# A nanobody against a Desulfovibrionaceae XRE-family regulator

An exposed phenylalanine, set among arginine and lysine side chains on a helix, marked the site on this target, a putative XRE-family transcriptional regulator from Desulfovibrionaceae. All structures and binding outcomes described here were computed, not measured.

Target sequence: MNDLQTAFGDHLRFLRKAKNMTQEKLAEKSGLSVQYLGDVERGKANPTIAILEKIGSALEVSLVELFDIEDFQAHSDDLRQFVQEYVIRADSESIRRLYGIIRIISS

Starting nanobody (VHH): EVQLVESGGGLVQAGGSLRLSCAASGFTSTNTSTYWYRQAPGKEREWVAAIFSGGLTYYADSVKGRFTISRDNSKNTVYLQMNSLKPEDTAVYYCNVDERLGRYNDYDYWGQGTQVTVSS

Structure prediction before any mutation:
């Protein structure tokens, strides 16, 4: 189990519960299955940037808020590797969305 | 059997303080997080504060700096210390305990609620 995936999953579950949402409701608003959303929260799934955008929209939080996880500061080299591998495997739509996110956080 | 009992509510004047307790029993996992929510008459329930199994705490913007959530593991009890209370803090306060049972099932449990009334 990846420490980042576990940390992100815990953070996502917190954000969802802070919005007073069930997994079923968030999955419905995100266009995801309840099982897949549950797997993300349990740290068992590695969601794409496109899936993260759907989740963030459904929670009405910014992507900055969605990635505001405690672990970012402790493991920068691991995070770099994660992002590099994602970029290598991502499809064209996911890359376009990632570019948009980077523009927002870099401005 | 899982049981949650909130206590410590009451009537207090604006500017005053209360400490709510959430006493928990019957859990099968030590990996629990506790959330406090509140619901004013005619409104949707809203989140107030949380304390995670690892001890991290989080607060809604409306209560930051006034409320403090803490845990006493020896009593299996989570507290919400509420200072500088305002009339808009008037609500029924509920604790919710979120029990993680590994990869298959996540359960949460609700208490019955305790009334907090803040007079102006």
């Amino acid at each position: 189990m990846n420490d980042l995936q576990t940390a992100f999953g815990d953070h996502l579950r917190f954000l969802r519960k802070a919005k007073n949402m069930t997994q079923e409701k968030l999955a419905e608003k995100s266009g995801l299955s309840v099982q897949y959303l549950g797997d993300v929260e349990r740290g068992k799934a590695n969601p794409t940037i496109a899936i993260l955008e759907k989740i963030g929209s459904a929670l009405e939080v910014s992507l900055v808020e969605l990635f505001d996880i405690e672990d970012f500061q402790a493991h920068s080299d691991d995070l770099r590797q994660f992002v590099q591998e994602y970029v290598i495997r991502a499809d064209s739509e996911s890359i376009r969305r990632l570019y948009g996110i980077i523009r927002i956080i870099s401005s | 059997e899982v049981q949650l009992v909130e206590s410590g509510g009451g009537l207090v004047q604006a500017g005053g303080s209360l400490r709510l307790s959430c006493a928990a029993s019957g859990f099968t996992s030590t990996n629990t997080s506790t959330y406090w929510y509140r619901q004013a008459p005619g409104k949707e329930r809203e989140w107030v504060a949380a304390i995670f199994s690892g001890g991290l705490t989080y607060y809604a913007d409306s209560v930051k700096g006034r409320f403090t959530i803490s845990r006493d593991n020896s009593k299996n009890t989570v507290y919400l210390q509420m200072n500088s209370l305002k009339p808009e803090d008037t609500a029924v306060y509920y604790c919710n305990v979120d029990e993680r049972l590994g990869r298959y099932n996540d359960y949460d449990y609700w208490g019955q609620g305790t009334q907090v009334t803040v007079s102006s």

Numbering runs sequentially along each chain, without an antibody scheme, and residues are the binder's unless marked as the target's. Each variant was built on and compared with the reference, the best design up to that point.

At the start, Tyr35, Trp47, Phe52 and Tyr58 surrounded target Phe14. In CDR3, Asp98, Asp106 and Asp108 between them formed salt bridges with target Arg13, Lys17 and Arg42.

## CDR1 and CDR2 around target Phe14

With p.Ser33Ala, the binder likely ranked below the reference. This CDR1 serine had no stable target contact, and the variant could not be placed reliably, so the contacts did not explain the cost of removing its hydroxyl.

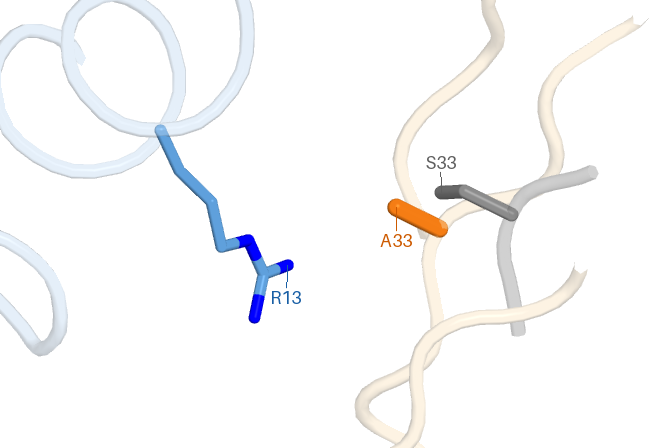
p.Ser33Ala near target Arg13, with the old side chain gray, the new one orange and target residues blue. Each close-up shows one of several predicted models, with close polar atoms joined by dashes; some don't hold up in repeat predictions, and the text doesn't count them.

The p.Tyr35Phe variant was predicted to bind more tightly and became the reference. Either ring at this CDR1 position lay against target Phe14 and Lys17, suggesting that this largely nonpolar contact did better without a hydroxyl. Elsewhere, Phe52 reached target Arg13, Leu56 met target Asp71, and Tyr58 gained a hydrogen bond to target His11.

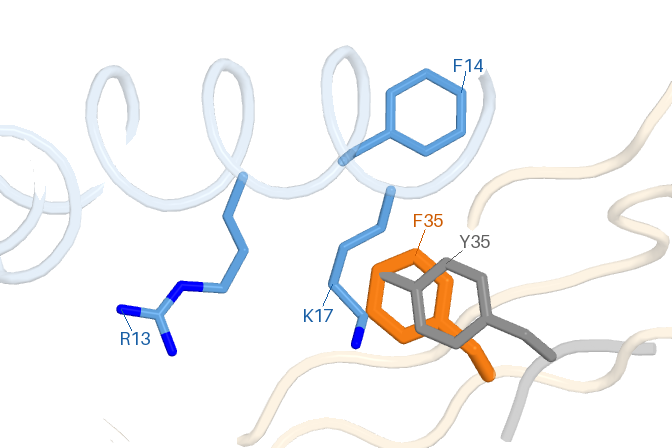
p.Tyr35Phe beside target Arg13, Phe14 and Lys17.

p.Phe52His was likely a large setback. The CDR2 phenylalanine had rested against target Asp10, Arg13 and Phe14, whereas the variant had no dependable pose. A smaller, more polar ring probably covered that surface poorly.

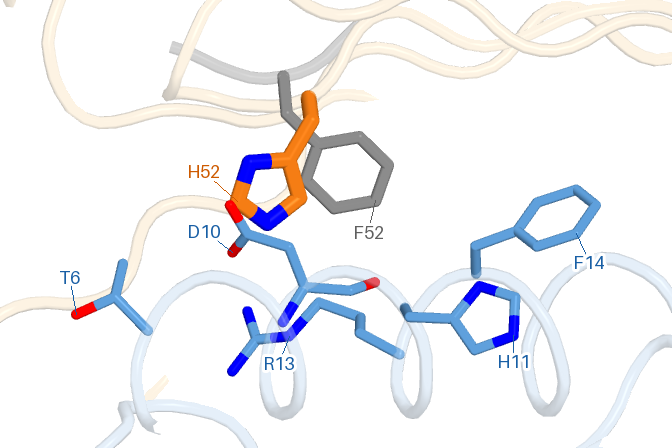
p.Phe52His laid onto the earlier pose, with target Asp10, Arg13 and Phe14.

Against the reference, now carrying Phe35, p.Ser33Ala likely lost on binding. Serine had grazed target Arg13, while alanine made no lasting contact. The hydrogen bond from framework Arg45 to target Asn20 also disappeared, hinting at an indirect effect on how the binder sat.

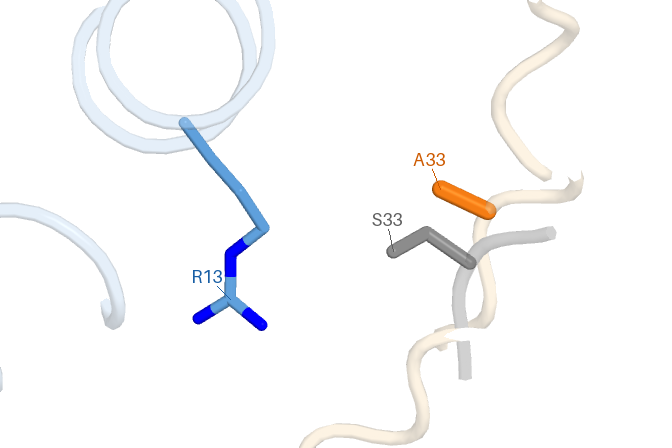
p.Ser33Ala beside target Arg13.

With p.Leu56Gly/p.Tyr58Asn/p.Arg103Tyr, the binder's predicted hold loosened. In CDR2, Gly56 gave up the packing against target Asp71 and only brushed target His75, while Asn58 kept target Phe14 but lost target His11. In CDR3, Tyr103 retained the backbone hydrogen bond to target Arg42 and added a bond to target Asp39. The pose shifted, and Phe52 left target Asp10 and Arg13. Lost CDR2 bulk may have outweighed the new bond.

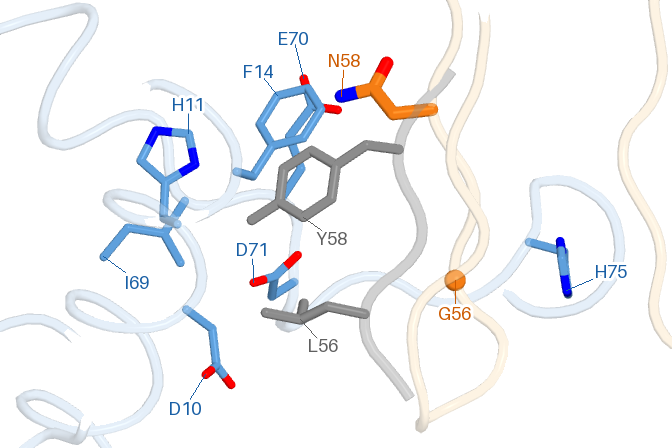
p.Leu56Gly/p.Tyr58Asn with target His11, Phe14, Asp71 and His75.

p.Phe35Tyr/p.Phe52Tyr/p.Asp108Glu greatly weakened predicted binding. It added hydroxyls to two rings that had touched target Phe14 and lengthened the acid paired with target Lys17. No reliable pose emerged. Extra polarity in the aromatic cluster was a plausible cause, though not an isolated one.

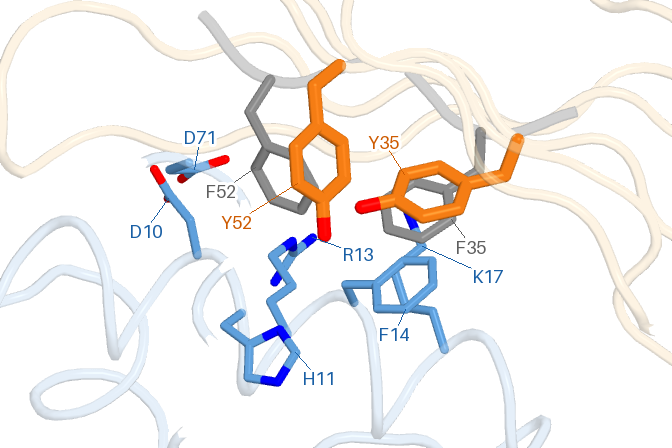
p.Phe35Tyr/p.Phe52Tyr with target Arg13, Phe14 and Lys17.

## The CDR2 flank and the CDR3 acids

With p.Tyr58Phe/p.Asn105Ile/p.Asp106Ser, the binder likely ranked far below the reference. The mutations removed the hydroxyl that had bonded to target His11 and the carboxylate that had bridged target Arg13 and Arg42. Asn105 had only skimmed target Gln23, Val34 and Gln35. Either polar loss could have mattered, but the variant's placement was too uncertain to tell.

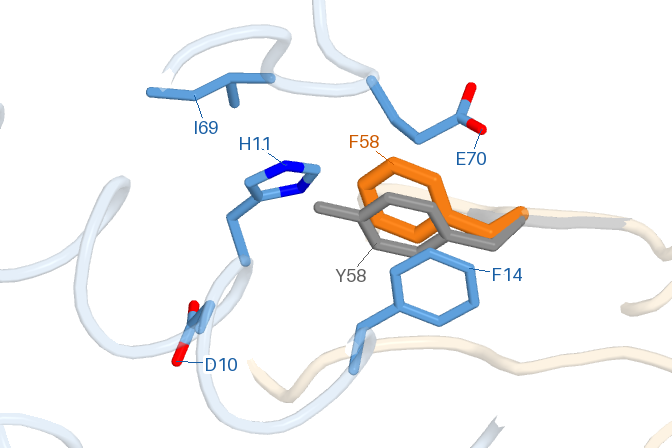
p.Tyr58Phe laid onto the earlier pose, with target His11 and Phe14.

The p.Thr57Ile/p.Asn105Pro variant was modelled as binding more tightly, and both mutations were carried forward. Position 57 in CDR2 still only grazed target Glu70, and Pro105 made no persistent contact, so direct interactions did not explain the gain. Proline restricts the backbone and may have steadied CDR3.

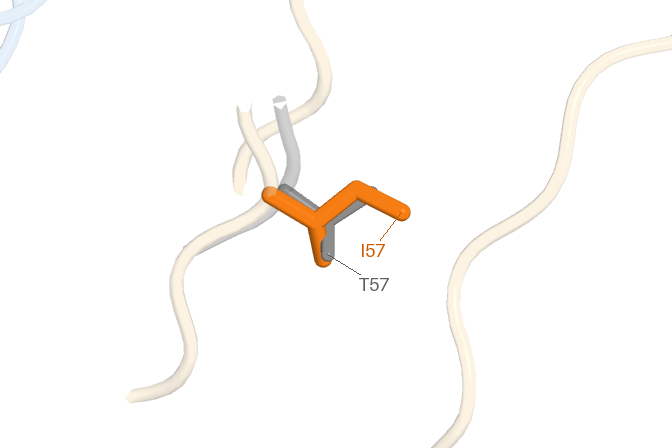
p.Thr57Ile, with no target residue close enough to be drawn.

p.Asp108Glu was likely a wash and was not kept. Both acids formed the salt bridge with target Lys17, and Pro105 picked up a contact with target Glu24. The flexible lysine apparently accommodated either length.

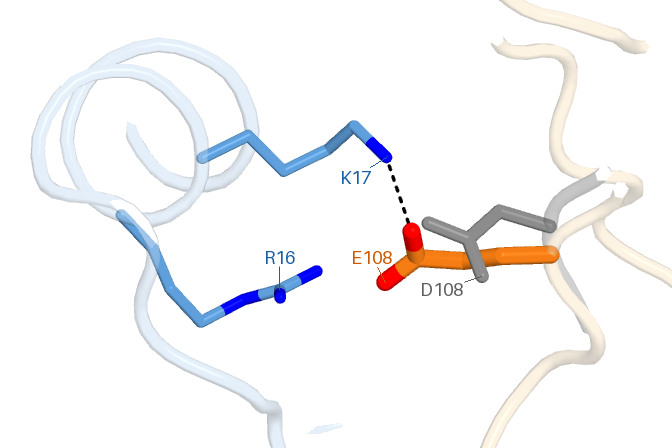
p.Asp108Glu beside target Arg16 and Lys17.

Against the reference, p.Asp98Glu likely lost heavily on binding. Aspartate had bridged target Arg13 and Lys17, while the longer glutamate paired with target Arg13 and Arg16. The charge was unchanged, so its placement, away from target Lys17, may have been the problem.

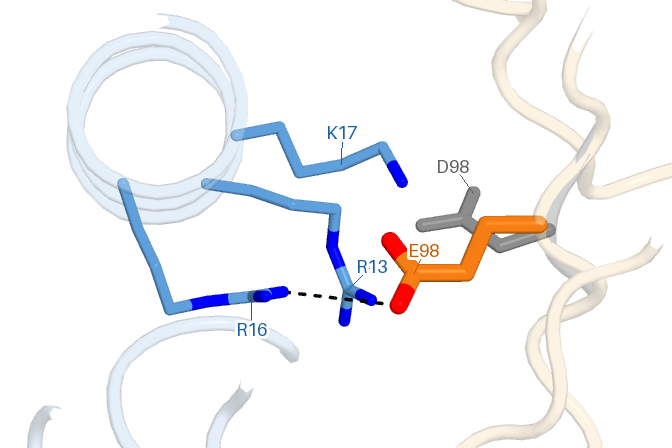
p.Asp98Glu among target Arg13, Arg16 and Lys17.

With p.Phe52Tyr/p.Gly54Ala/p.Leu56Tyr, the modelled grip loosened sharply. Tyr52 hydrogen-bonded to the backbone of target Asp10 but lost target Arg13. Ala54 lacked glycine's backbone bond to target Asn2, and Tyr56 lay on target Glu70 instead of target Ile69 and Asp71. Tyr58 also parted from target His11, suggesting that the bulkier CDR2 no longer fitted as before.

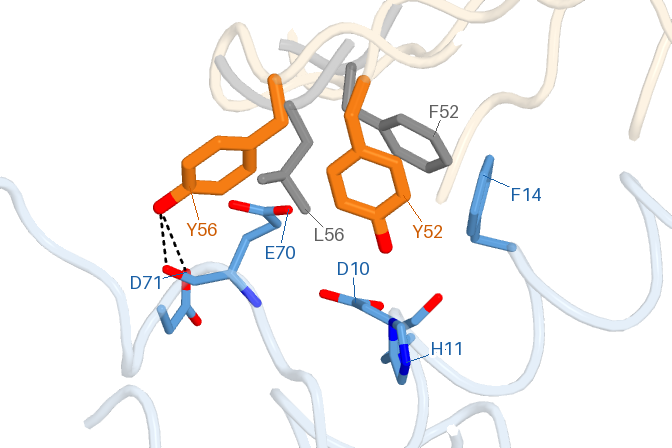
p.Phe52Tyr/p.Leu56Tyr with target Asp10, Phe14 and Glu70, the old binder laid onto the new pose.

## The basic patch and the neighbouring aromatic cluster

p.Thr32Asp/p.Asp98Glu/p.Arg100Phe improved predicted binding and became the reference. In CDR1, Asp32 formed a salt bridge with target Arg42, where threonine had made no steady contact. Glu98 now reached target Arg13, Arg16 and Lys17 together and made a backbone bond to target Arg42, despite lying near the like-charged target Glu41. Phe100 still leaned on target Arg42, giving up arginine's hydrogen bond there and its bridge to target Asp10, but also removing a positive charge beside target Arg13. Tyr104 gained hydrogen bonds to target Gly38 and Asp39.

Since Glu98 alone had fared badly, its effect appeared to depend on its neighbours. A more negative binder surface probably suited this basic patch.

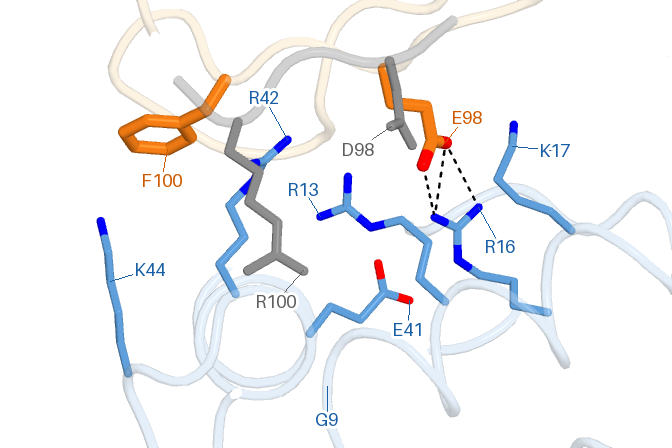
p.Asp98Glu/p.Arg100Phe with target Arg13, Arg16, Lys17 and Arg42.

With p.Ile57Leu/p.Tyr58Asp/p.Phe100Leu, the binder likely ranked far below the reference. Ile57 had been peripheral, but Tyr58 had covered target His11 and Phe14, and Phe100 had lain against target Arg42. Losing those rings was a plausible cause, although there was no trustworthy pose to inspect.

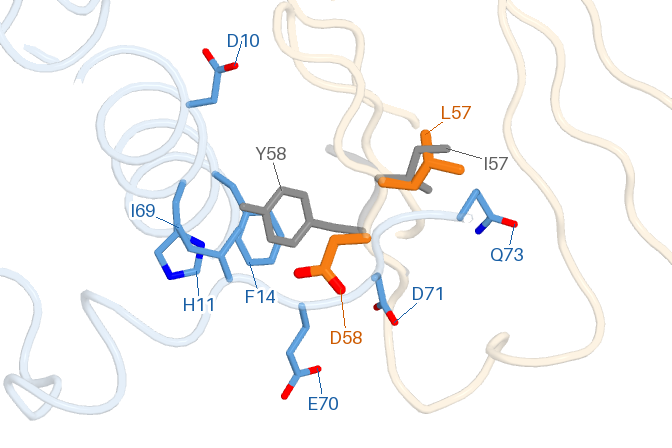
p.Ile57Leu/p.Tyr58Asp laid onto the earlier pose, with target His11, Phe14 and Glu70.

The p.Phe52Ile/p.Leu56Val/p.Asp106Thr variant was expected to bind much less tightly. Ile52 retained only target Asp10, and Val56 lost leucine's packing against target Ile69 and Phe72. Thr106 stayed on target Gln23 but could not form the salt bridges to target Arg13 and Arg42. The bridges from Asp32 to target Arg42 and Glu98 to target Lys17 also broke, so both packing and charge pairing suffered.

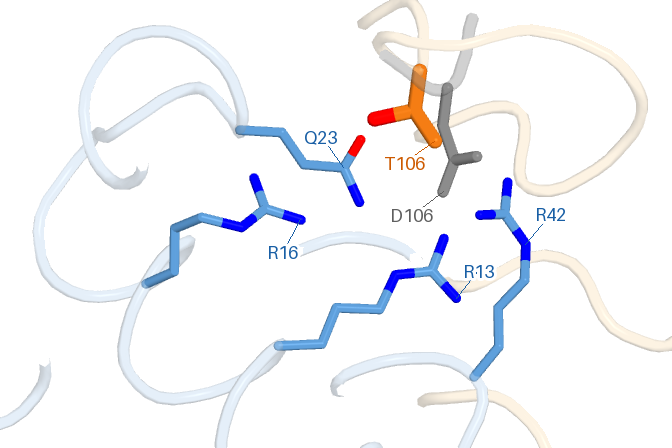
p.Asp106Thr with target Arg13, Arg16, Gln23 and Arg42.

p.Asp32Thr/p.Ser33Ala/p.Phe35Tyr was likely a major setback. Thr32 lost the bridge to target Arg42, Ala33 lost a faint touch on target Arg13, and Tyr35 kept target Lys17 but not target Phe14. Glu98 also let go of target Lys17 and Arg42. New contacts from Phe100 and Tyr104 apparently did not compensate.

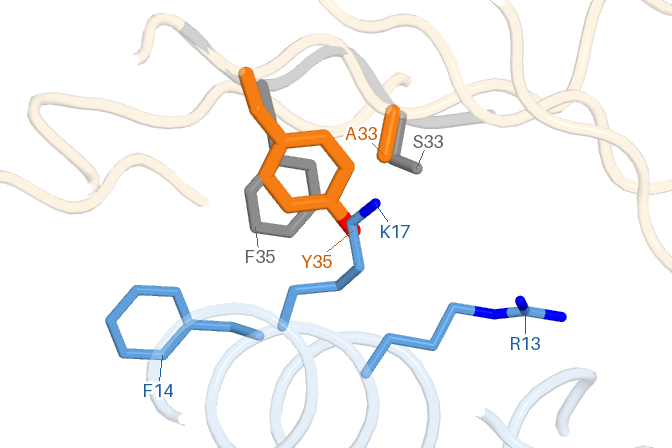
p.Ser33Ala/p.Phe35Tyr with target Arg13, Phe14 and Lys17.

## The loop margins and CDR3 along target Val34 to Arg42

Against the reference, p.Thr28Lys/p.Ser33Ala/p.Tyr107Ile likely won on binding, and all three mutations were kept. Positions 28 in CDR1 and 107 in CDR3 had no stable target contact before or after, and position 33 still only grazed target Arg13. Phe35 even lost target Phe14, and Phe52 lost target Arg13. The contacts left the gain unexplained, and Ala33 alone had been unfavourable in earlier backgrounds.

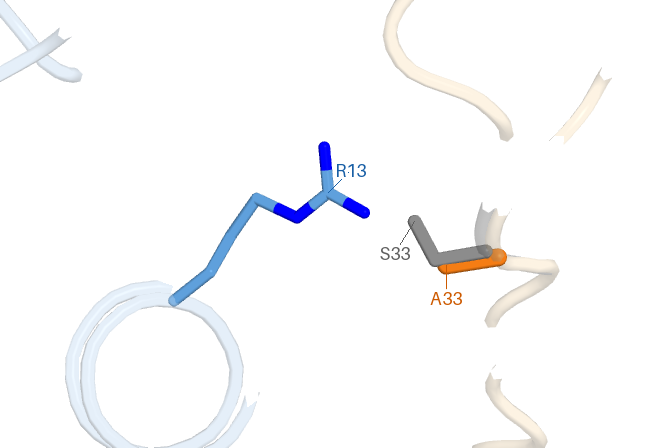
p.Ser33Ala next to target Arg13.

With p.Glu98Asp/p.Tyr104Phe/p.Asp106Gln, the computed hold loosened greatly. Asp98 fell short of target Arg16, and neutral Gln106 kept target Gln23 but lost the bridges to target Arg13 and Arg42. Tyr104 had lain across target Val34, Gln35, Gly38, Asp39 and Arg42, whereas Phe104 merely brushed the last of these. Asp32 lost its bridge to target Arg42 too. Modest chemical changes seemed to have undone a connected polar network.

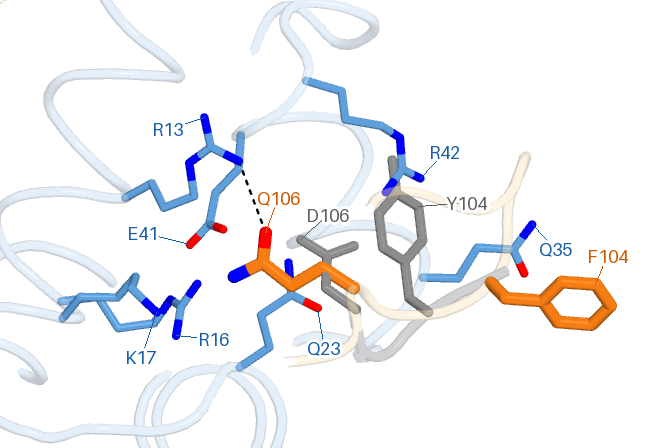
p.Tyr104Phe/p.Asp106Gln with target Arg13, Gln23, Gln35 and Arg42.

p.Tyr104Val weakened predicted binding. Valine still touched target Val34 and Gln35 but lost the hydrogen bonds to target Asp39 and the backbone of target Gly38. Asp32 and Glu98 also lost their links to target Arg42. Tyrosine's reach and hydroxyl probably helped seat the loop on this helix.

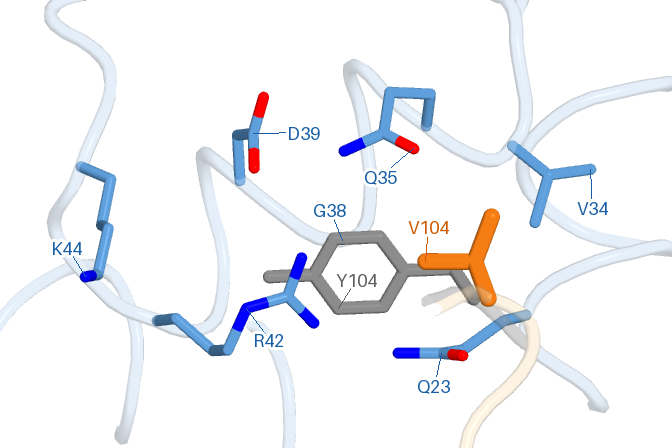
p.Tyr104Val with target Val34, Gln35, Gly38, Asp39 and Arg42.

## The whole interface

The best design was the p.Thr28Lys/p.Ser33Ala/p.Tyr107Ile variant, which also inherited p.Thr32Asp/p.Tyr35Phe/p.Thr57Ile/p.Asp98Glu/p.Arg100Phe/p.Asn105Pro. It was predicted to bind far better than the start, with a confidently modelled interface.

Final sequence: EVQLVESGGGLVQAGGSLRLSCAASGFKSTNDATFWYRQAPGKEREWVAAIFSGGLIYYADSVKGRFTISRDNSKNTVYLQMNSLKPEDTAVYYCNVEEFLGRYPDIDYWGQGTQVTVSS

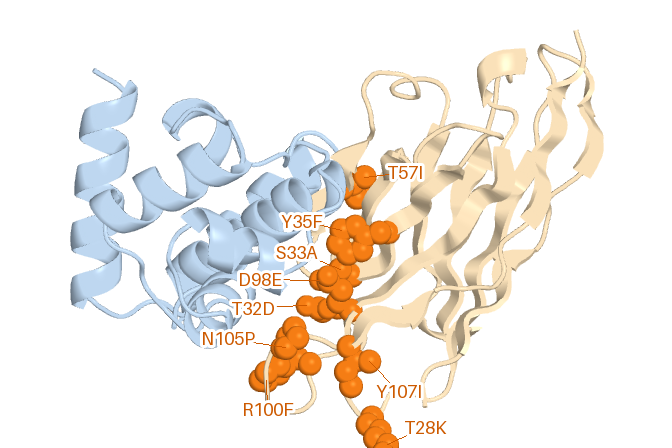
The final complex, with the target pale blue, the binder pale orange and side chains that differ from the start as orange spheres.

The predictions favoured a mostly nonpolar aromatic cluster around target Phe14 and Lys17: phenylalanine at 35 and 52 beside the unvaried Trp47, with Tyr58 bonding to target His11 and Leu56 covering the flank. For the basic patch of target Arg13, Arg16, Lys17 and Arg42, they favoured acids at 32, 98, 106 and 108. Either acid served at 108, while glutamate at 98 was favoured only alongside Asp32 and Phe100. Tyrosine was preferred at 104, where it reached target Gly38 and Asp39.

The predictions argued against added polarity at 35 or 52, smaller side chains at 56, 58 or 104, and a neutral residue at 32 or 106. Of these, single mutations supported the preferences at 35, 52 and 104, while the rest came from combined changes and were less certain.